Computational Notebook: A Nanobody Against an ImmA/IrrE Family Metallo-endopeptidase

A glutamate marked this site: an acidic side chain on a short loop between two helical stretches, with tyrosines, valines and a proline close by. It belonged to the target, an ImmA/IrrE family metallo-endopeptidase from Weissella viridescens. Structures and binding effects alike were computed with a model; nothing was measured.

Target sequence: MTGTSLGQLRKYLEYLAHESGIDVVYSYDMGPNTTDFVMPKLKTIILNMHYQTPVSLAFRLAHEISHLLYGDYSSQQLYHFSPLCVTSEERAAHVGAIHLIAKYVYQEVPKEYRNYFEFMDILGLPSSFENMVIEELMEL

Starting nanobody, the first incumbent: QVQLQESGGGLVQPGGSLRLSCAASGTTVEGNVMGWYRQAPGKERELVASINFFDSTYYAESVEGRFTISRDNVKNTLYLQMNSLKPEDTAMYYCRDRFTGSWGQGTQVTVSS

In silico complex, binder last:
């Protein structure tokens, strides 16, 4: 499978971002250990194209979109991607990302035909996401 | 603008076959989540078959083993091959693009003796 299958998902997420007034910037100027982040006041997502992670670019984009769509801006903080769900805000962003993608893929597919393993595999999600993904796929 | 144009419907006898086509413009079939739906008179529109961006397919129980969804990425077209057709398959069939939520105009399939 080429990267084409995730390309359309990424374009769908870019469309969602655009419809919500969110700018998406693909940066090639950061090192491999710098995570993606958002600047909430500017409604701008910065995706580090050199970031070394097994998590797909599409999921990382959905995660940052979820921060801006569902996040609480009262703290006025920068939001950085973290696959470990270190904060409740990061966990909520992972849940939101899964929700956005699952609606695109499985909205009208019956629950018993929704394949959480394929979902996680193609998006590059670590096994620690399993229960979160199962819950979100069951609750569409 | 996204346009989806279904074709290939018609009148067919029980046990016959039809191949439906959905020609897409303004959106891409490759890597997209797309599906075929049908609506029989007096019934709600139902998902019959879908294909997702990792090429996994879903089929409604009533058509499993008889219908096959596929796509031709060069022609930017989605297909539904319908074999062993039954009178219960009589319906208006619609193609749908999940990217924008667009629908086609539909093509009628009528299965009668």
């Amino acid at each position: 499978m080429t990267g084409t299958s995730l390309g359309q998902l990424r374009k769908y997420l870019e469309y969602l971002a655009h419809e919500s007034g969110i700018d998406v910037v693909y940066s090639y100027d950061m090192g491999p250990n710098t995570t993606d982040f958002v600047m909430p006041k500017l409604k701008t997502i910065i995706l580090n194209m050199h970031y070394q992670t097994p998590v797909s670019l599409a999921f990382r984009l959905a995660h940052e979109i979820s921060h801006l769509l569902y996040g609480d801006y009262s703290s006025q903080q920068l939001y950085h991607f973290s696959p470990l769900c270190v904060t409740s805000e990061e966990r909520a962003a992972h849940v939101g990302a899964i929700h956005l993608i699952a609606k695109y893929v499985y909205q009208e597919v019956p629950k018993e035909y929704r394949n959480y393993f394929e979902f996680m595999d193609i998006l590059g999600l670590p096994s620690s996401f399993e229960n979160m993904v199962i819950e979100e796929l069951m609750e569409l | 603008q996204v346009q989806l144009q279904e074709s290939g419907g018609g009148l067919v006898q029980p046990g016959g076959s039809l191949r439906l086509s959905c020609a897409a413009s303004g959106t891409t079939v490759e890597g997209n989540v797309m599906g075929w739906y049908r609506q029989a008179p007096g019934k709600e529109r139902e998902l019959v078959a879908s294909i997702n961006f990792f090429d996994s397919t879903y089929y409604a129980e009533s058509v499993e083993g008889r219908f096959t969804i596929s796509r031709d990425n060069v022609k930017n077209t989605l297909y539904l091959q319908m074999n062993s057709l039954k009178p219960e398959d009589t319906a208006m069939y619609y193609c749908r693009d999940r990217f924008t939520g667009s629908w086609g105009q539909g093509t009628q399939v009528t299965v009668s003796s």

Residues are numbered sequentially along each chain. The glutamate was the target's E108. In the starting model, binder residues R96 and R98 (CDR3) formed salt bridges with it, and framework Y37 hydrogen-bonded to it. R98 also hydrogen-bonded to the backbone of the target's K103 and Y104. In CDR2, F53 and F54 covered a greasy patch that included the target's L6, L9, V105 and I122, S56 hydrogen-bonded to E118, and Y58 lay on V109, P110 and Y113. In CDR1, V33 sat on Y104 and V105.

1. The first mutant carried three substitutions: F to I at position 54 and Y to S at position 58, both in CDR2, and R to Y at position 98 in CDR3. It was predicted to bind far more weakly, so the incumbent stayed. F54 had touched the target's E118 and I122, Y58 had covered V109, P110 and Y113, and R98 had paired with E108. The model gave no reliable pose for the mutant. Loss of the arginine's charge probably hurt, but the three effects could not be separated.

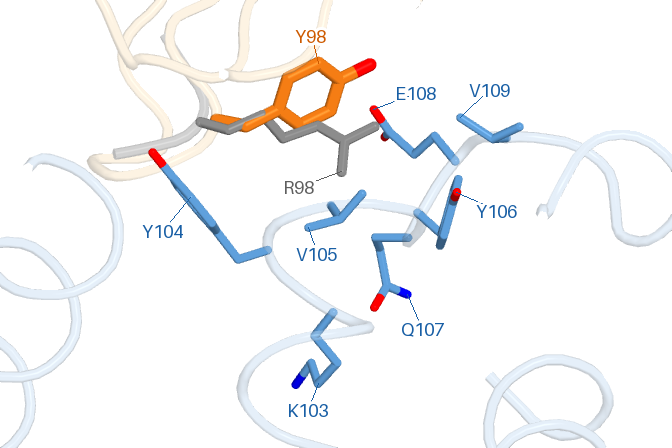
Close-up of R98Y laid onto the earlier design's pose, with the old side chain gray, the new one orange and target residues K103, Y104, E108 and their neighbors blue. Only one of the repeated predictions is pictured each time, with dashes for its possible hydrogen bonds; a bond that most other predictions lack is treated as absent in the text.

2. The next mutant combined T to N at position 28 and V to Y at position 33, both in CDR1, with R to I at position 98. In silico it underperformed the incumbent by a wide margin and was dropped. T28 had rested on the target's Q8, V33 on Y104 and V105, and R98 had bonded to E108. Isoleucine cannot carry the arginine's charge, a likely part of the loss, though the other two changes may have contributed.

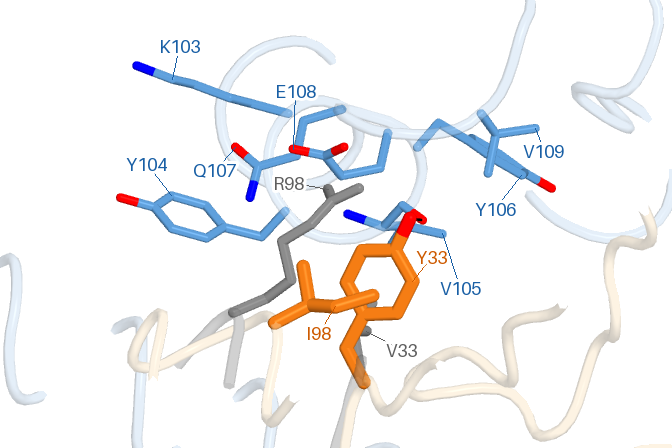
Close-up of V33Y and R98I near target residues Y104, V105 and E108.

3. This mutant had one substitution, R to L at position 98. It was expected to be a far weaker binder, and the incumbent was kept. Here the arginine was tested alone. Leucine is nonpolar, so it could offer neither the salt bridge to the target's E108 nor the side-chain hydrogen bonds to the backbone of K103 and Y104. That loss is the likeliest reason.

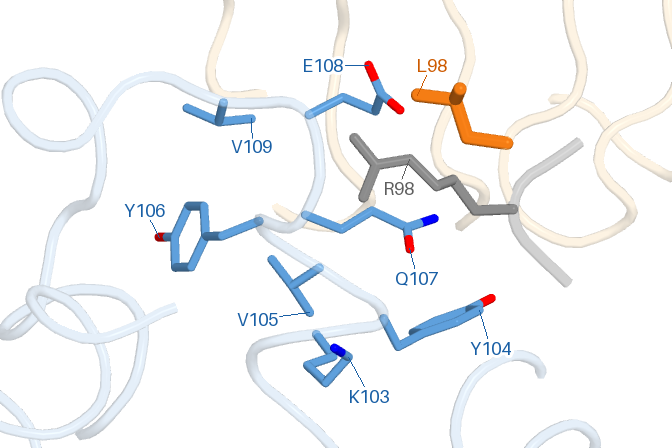
Close-up of R98L near target residues K103, Y104 and E108.

4. Three substitutions came together: E to N at position 30 in CDR1, and N to I at position 52 and F to L at position 53 in CDR2. The mutant was predicted to bind about as tightly as the incumbent, which was therefore retained. N30 still touched the target's T4. I52 moved from V105 to Y106, while L53 gave up L6, L9 and Y104, kept V105 and I122, and gained S5. Framework L47 lost E108, but F54 reached T2. Leucine, still large and nonpolar, probably preserved much of the greasy contact.

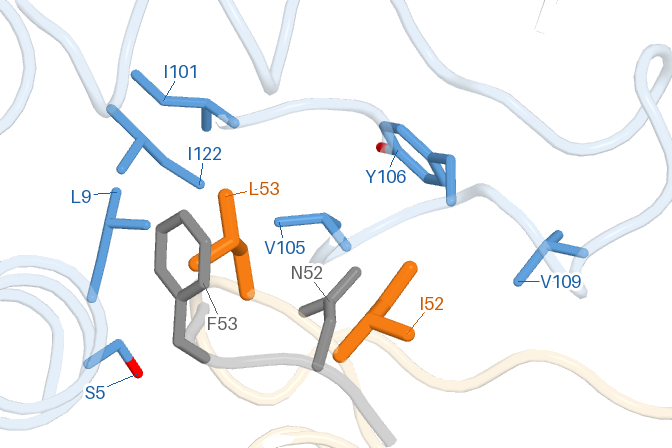
Close-up of N52I and F53L near target residues S5, L9, V105, Y106 and I122.

5. A single substitution followed, F to T at position 53. The prediction was far weaker binding, and the incumbent stood. F53 had lain across the target's L6, L9, Y104, V105 and I122. Threonine is smaller and more polar, so it was probably a poor filler for that mostly greasy surface.

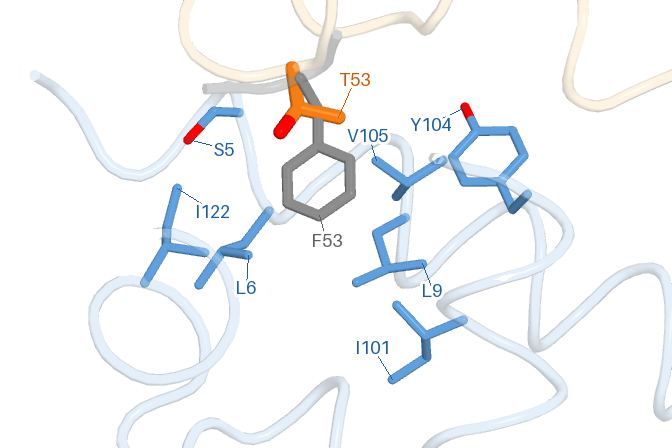
Close-up of F53T laid onto the earlier design's pose, near target residues L6, L9, Y104, V105 and I122.

6. Y to Q at position 58 was tried alone. This substitution was predicted to weaken binding greatly, and it was not carried forward. The tyrosine had covered the target's V109, P110 and Y113. Glutamine is polar but has no aromatic ring, and the missing ring is the probable cause.

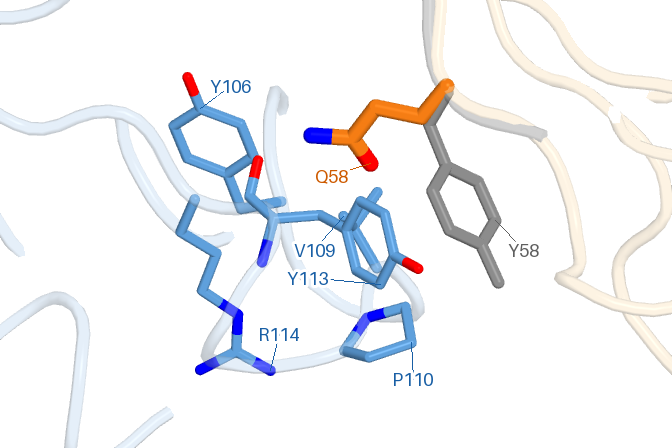
Close-up of Y58Q laid onto the earlier design's pose, near target residues V109, P110 and Y113.

7. This mutant joined V to T at position 33, S to T at position 56 and Y to F at position 58. It fell far short of the incumbent in silico, and the incumbent remained. V33 had sat on the target's Y104 and V105, S56 had hydrogen-bonded to E118, and Y58 had covered V109, P110 and Y113. Phenylalanine kept the ring at 58 and threonine kept a hydroxyl at 56, so the more polar side chain at 33 may have mattered, but nothing here isolated it.

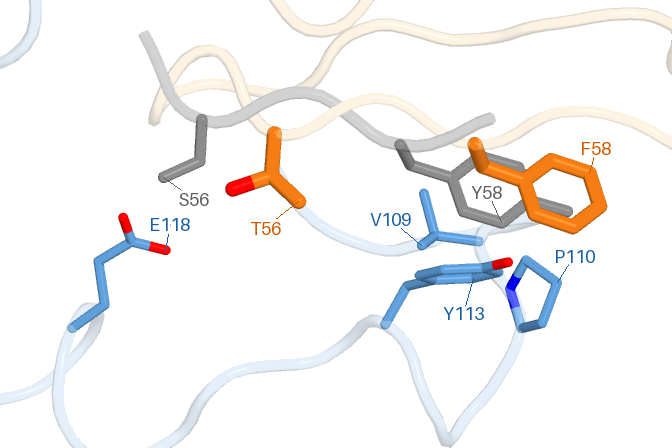
Close-up of S56T and Y58F near target residues V109, P110, Y113 and E118.

8. N to T at position 32 in CDR1 was the only substitution. The mutant was expected to be a weaker binder, a plain drop rather than a large one, and the incumbent stayed. N32 had hydrogen-bonded to the target's Y104; T32 rested on Q8 instead. Elsewhere, F53 lost L6, and R98 exchanged a hydrogen bond to the backbone of K103 for one to Q107. New contacts from F54 to F119 and F99 to Y15 apparently did not compensate. The lost polar contact with Y104 may explain part of the drop.

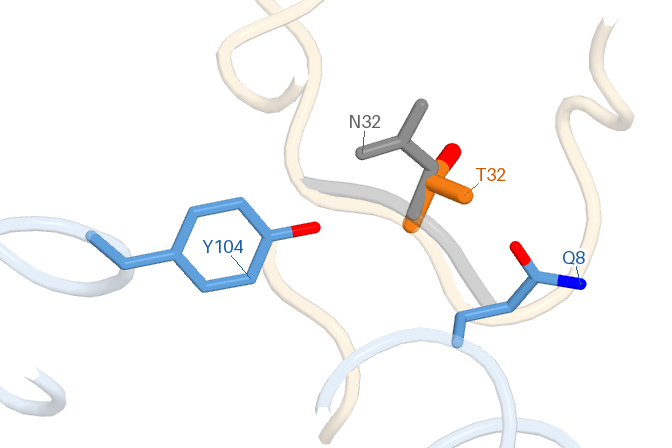
Close-up of N32T near target residues Q8 and Y104.

9. Here G to D at position 31 in CDR1 accompanied N to R at position 52 and S to T at position 56 in CDR2. Predicted binding was far weaker, and the mutant was set aside. G31 had only grazed the target's T4, S5, Q8 and Y104, N52 had touched V105, and S56 had bonded to E118. Two of the changes placed charged, larger side chains at the interface, which may have been unfavorable, though the cause remained shared among all three.

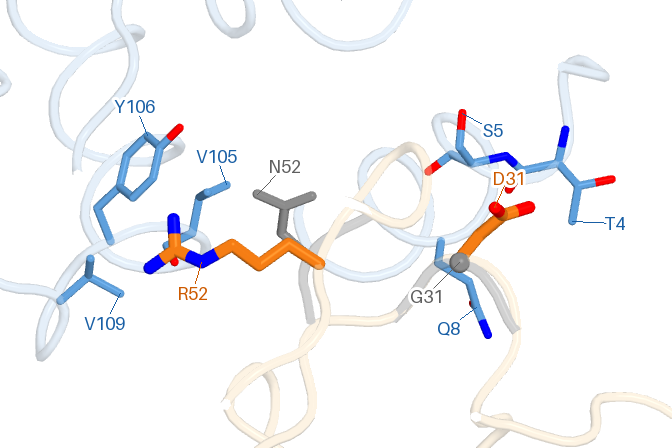
Close-up of G31D and N52R laid onto the earlier design's pose, near target residues T4, S5, Q8 and V105.

10. V to M at position 33 was tested by itself. The mutant was predicted to bind far more weakly than the incumbent, which was kept. V33 had lain against the target's Y104 and V105. Methionine is also nonpolar, so polarity was not the obvious problem; its longer side chain may have been too large for the spot.

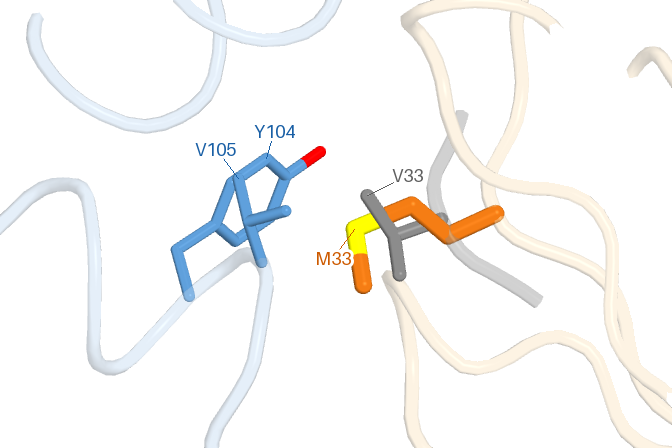
Close-up of V33M near target residues Y104 and V105.

11. The substitution was S to F at position 56. In silico the mutant underperformed badly, leaving the incumbent in place. S56 had hydrogen-bonded to the target's E118. Phenylalanine is bulky and has no hydroxyl, so it could not replace that bond, and its size may have added to the harm.

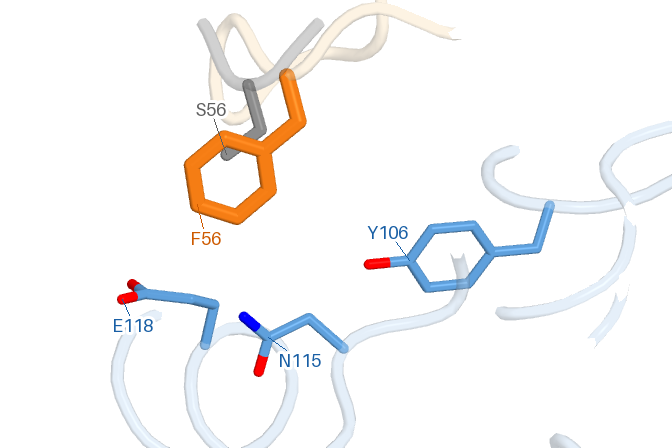
Close-up of S56F near target residues Y106, N115 and E118.

12. Three CDR1 substitutions were combined: V to I at position 29, E to D at position 30 and V to I at position 33. The mutant was predicted to bind more tightly and became the new incumbent. I29, like V29, had no steady target contact. D30 kept T4 and gained a backbone hydrogen bond to Q8, as did T28. I33 stayed on Y104 but no longer touched V105, and F54 gained Y106. Against this, N32 lost its bond to Y104, S56 its bond to E118, and Y58 its contact with V109. The contacts were mixed and did not show which substitution helped.

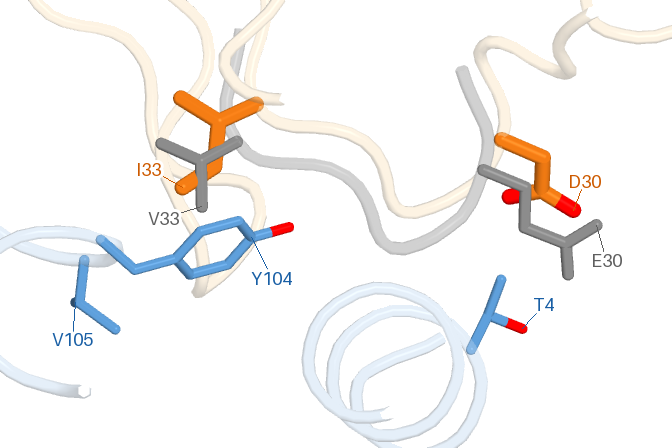
Close-up of E30D and V33I near target residues T4, Y104 and V105.

13. On the new incumbent, D to E at position 30 was combined with Y to T at position 58 and R to K at position 96 in CDR3. The mutant was expected to be a far weaker binder and was not kept. D30 had touched the target's T4, Y58 had covered P110 and Y113, and R96 had only grazed E108. Lysine preserved the positive charge, whereas threonine removed the aromatic ring, perhaps the costlier change, though no single one was isolated.

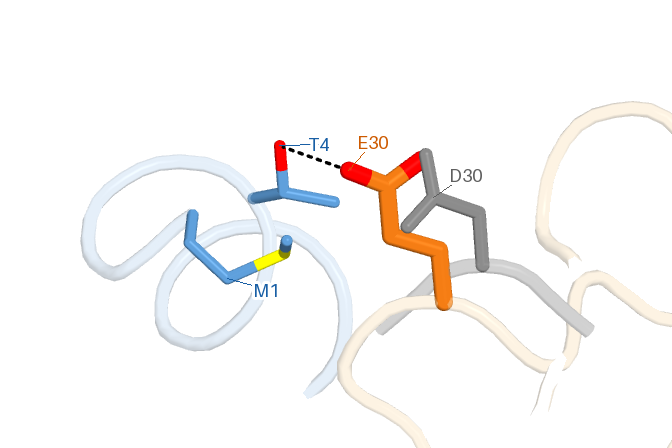
Close-up of D30E near target residues M1 and T4.

14. I to F at position 33 was a lone substitution. It was predicted to weaken binding greatly, so the incumbent held. I33 had rested on the target's Y104. Phenylalanine is nonpolar too, which again suggested that size was the difficulty at this position.

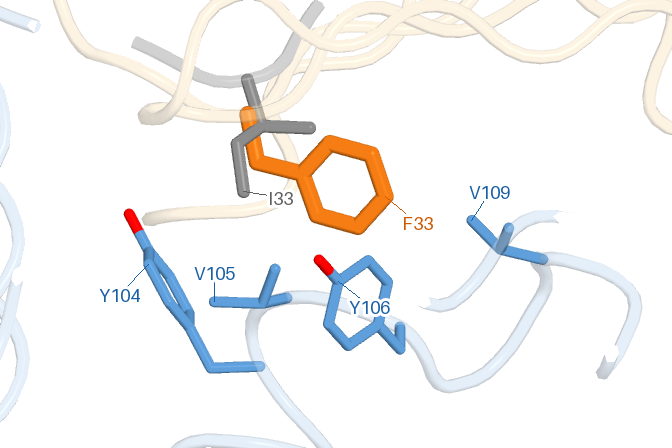
Close-up of I33F near target residues Y104, V105, Y106 and V109.

15. D to L at position 55 in CDR2 came next. Predicted binding dropped sharply, and the substitution was rejected. D55 had touched only the target's M1. Leucine could plausibly touch a methionine as well, so the contacts did not explain the size of the loss; the missing negative charge may have played a part.

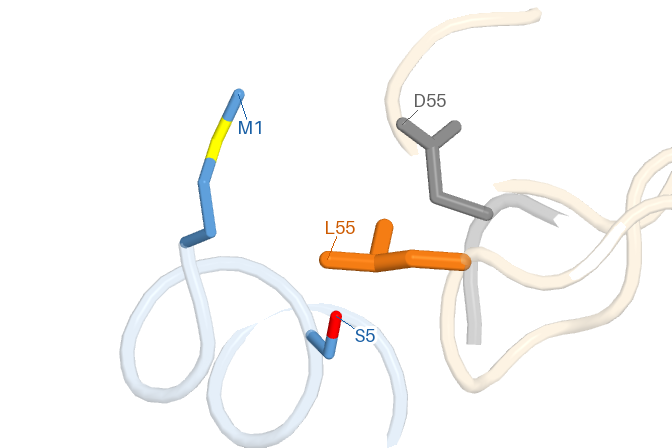
Close-up of D55L near target residues M1 and S5.

16. This mutant changed Y to R at position 58. It was predicted to bind far more weakly, and the incumbent stayed. Y58 had covered the target's P110 and Y113. Arginine is long enough to reach a neighbor but is charged and not aromatic, probably a poor exchange on this surface.

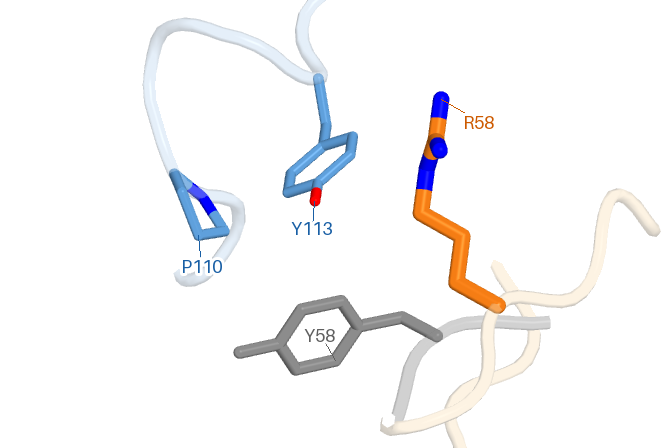
Close-up of Y58R near target residues P110 and Y113.

17. F to W at position 54 in CDR2 was made alone. The mutant outperformed the incumbent in silico by a wide margin and replaced it. F54 had touched the target's Y106, E118 and I122. W54 kept all three, added V105 and F119, and formed a hydrogen bond to E118. S56 regained its bond to E118, and Y58 regained V109. Backbone hydrogen bonds from T28 and D30 to Q8, and from F53 to S5, were lost. The larger aromatic side chain, which can also hydrogen-bond, probably accounted for much of the gain.

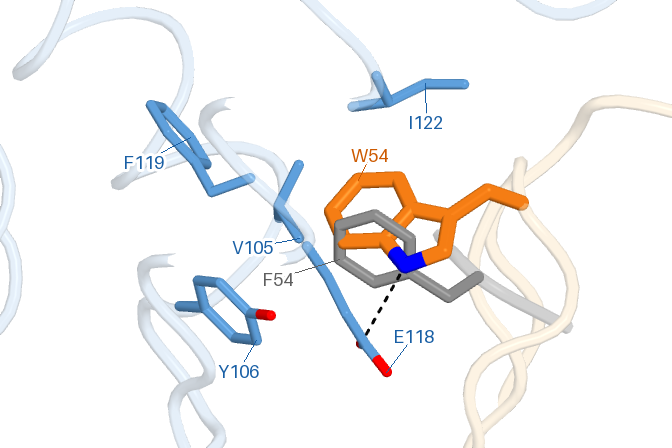
Close-up of F54W near target residues V105, Y106, E118, F119 and I122.

18. I to P at position 33 was tried on that tryptophan-bearing incumbent. The mutant was predicted to bind far more weakly, and the incumbent was retained. I33 had lain against the target's Y104 and V105. Proline is nonpolar but smaller than isoleucine, so it may have filled the space less well.

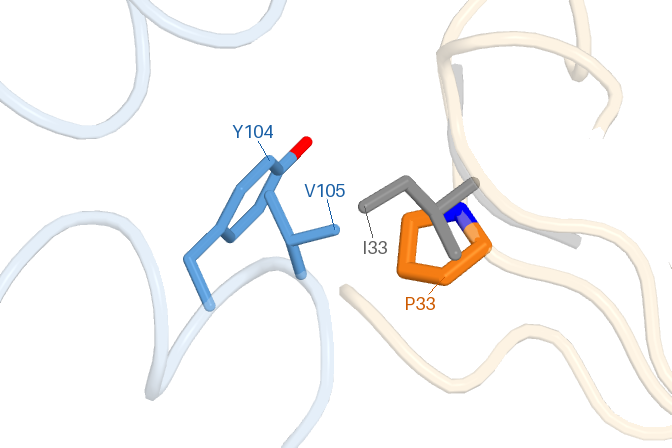
Close-up of I33P near target residues Y104 and V105.

The best design overall was the mutant with W54, which also carried I29, D30 and I33. It was predicted to bind far more tightly than the starting nanobody.

Final sequence: QVQLQESGGGLVQPGGSLRLSCAASGTTIDGNIMGWYRQAPGKERELVASINFWDSTYYAESVEGRFTISRDNVKNTLYLQMNSLKPEDTAMYYCRDRFTGSWGQGTQVTVSS

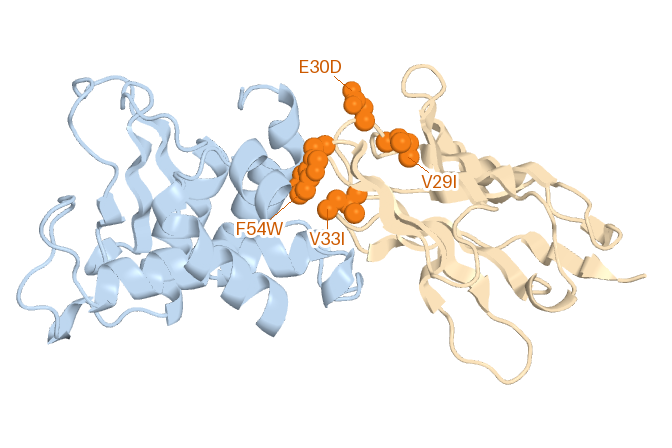
The whole final complex, with the target pale blue, the binder pale orange and the side chains that differ from the start shown as orange spheres.

What the predictions favored for this target was a greasy, aromatic CDR2 surface beside a positively charged CDR3. Position 54 favored tryptophan, which covered the target's V105, Y106, F119 and I122 and bonded to E118. Position 53 needed a large nonpolar side chain: phenylalanine served, leucine was tolerated alongside two other changes, and threonine alone was not. Position 58 favored tyrosine over V109, P110 and Y113. Glutamine and arginine failed there alone; serine, threonine and phenylalanine failed only in combinations, so the need for the hydroxyl stayed uncertain.

At position 98, arginine suited E108 and the nearby backbone, and leucine alone was costly. R96 also paired with E108, but lysine there was never tested alone. Position 33 favored valine or isoleucine; methionine, phenylalanine and proline each failed alone, and the polar options failed in company. Position 56 favored a small serine near E118, with phenylalanine to be avoided and threonine unresolved. D55 was best left acidic, for reasons the contacts did not reveal. N32 was better than threonine when tested, yet its bond to Y104 was absent from the improved CDR1 mutant, so that bond was not strictly required. The benefit of that CDR1 trio belonged to the set, not to any one member.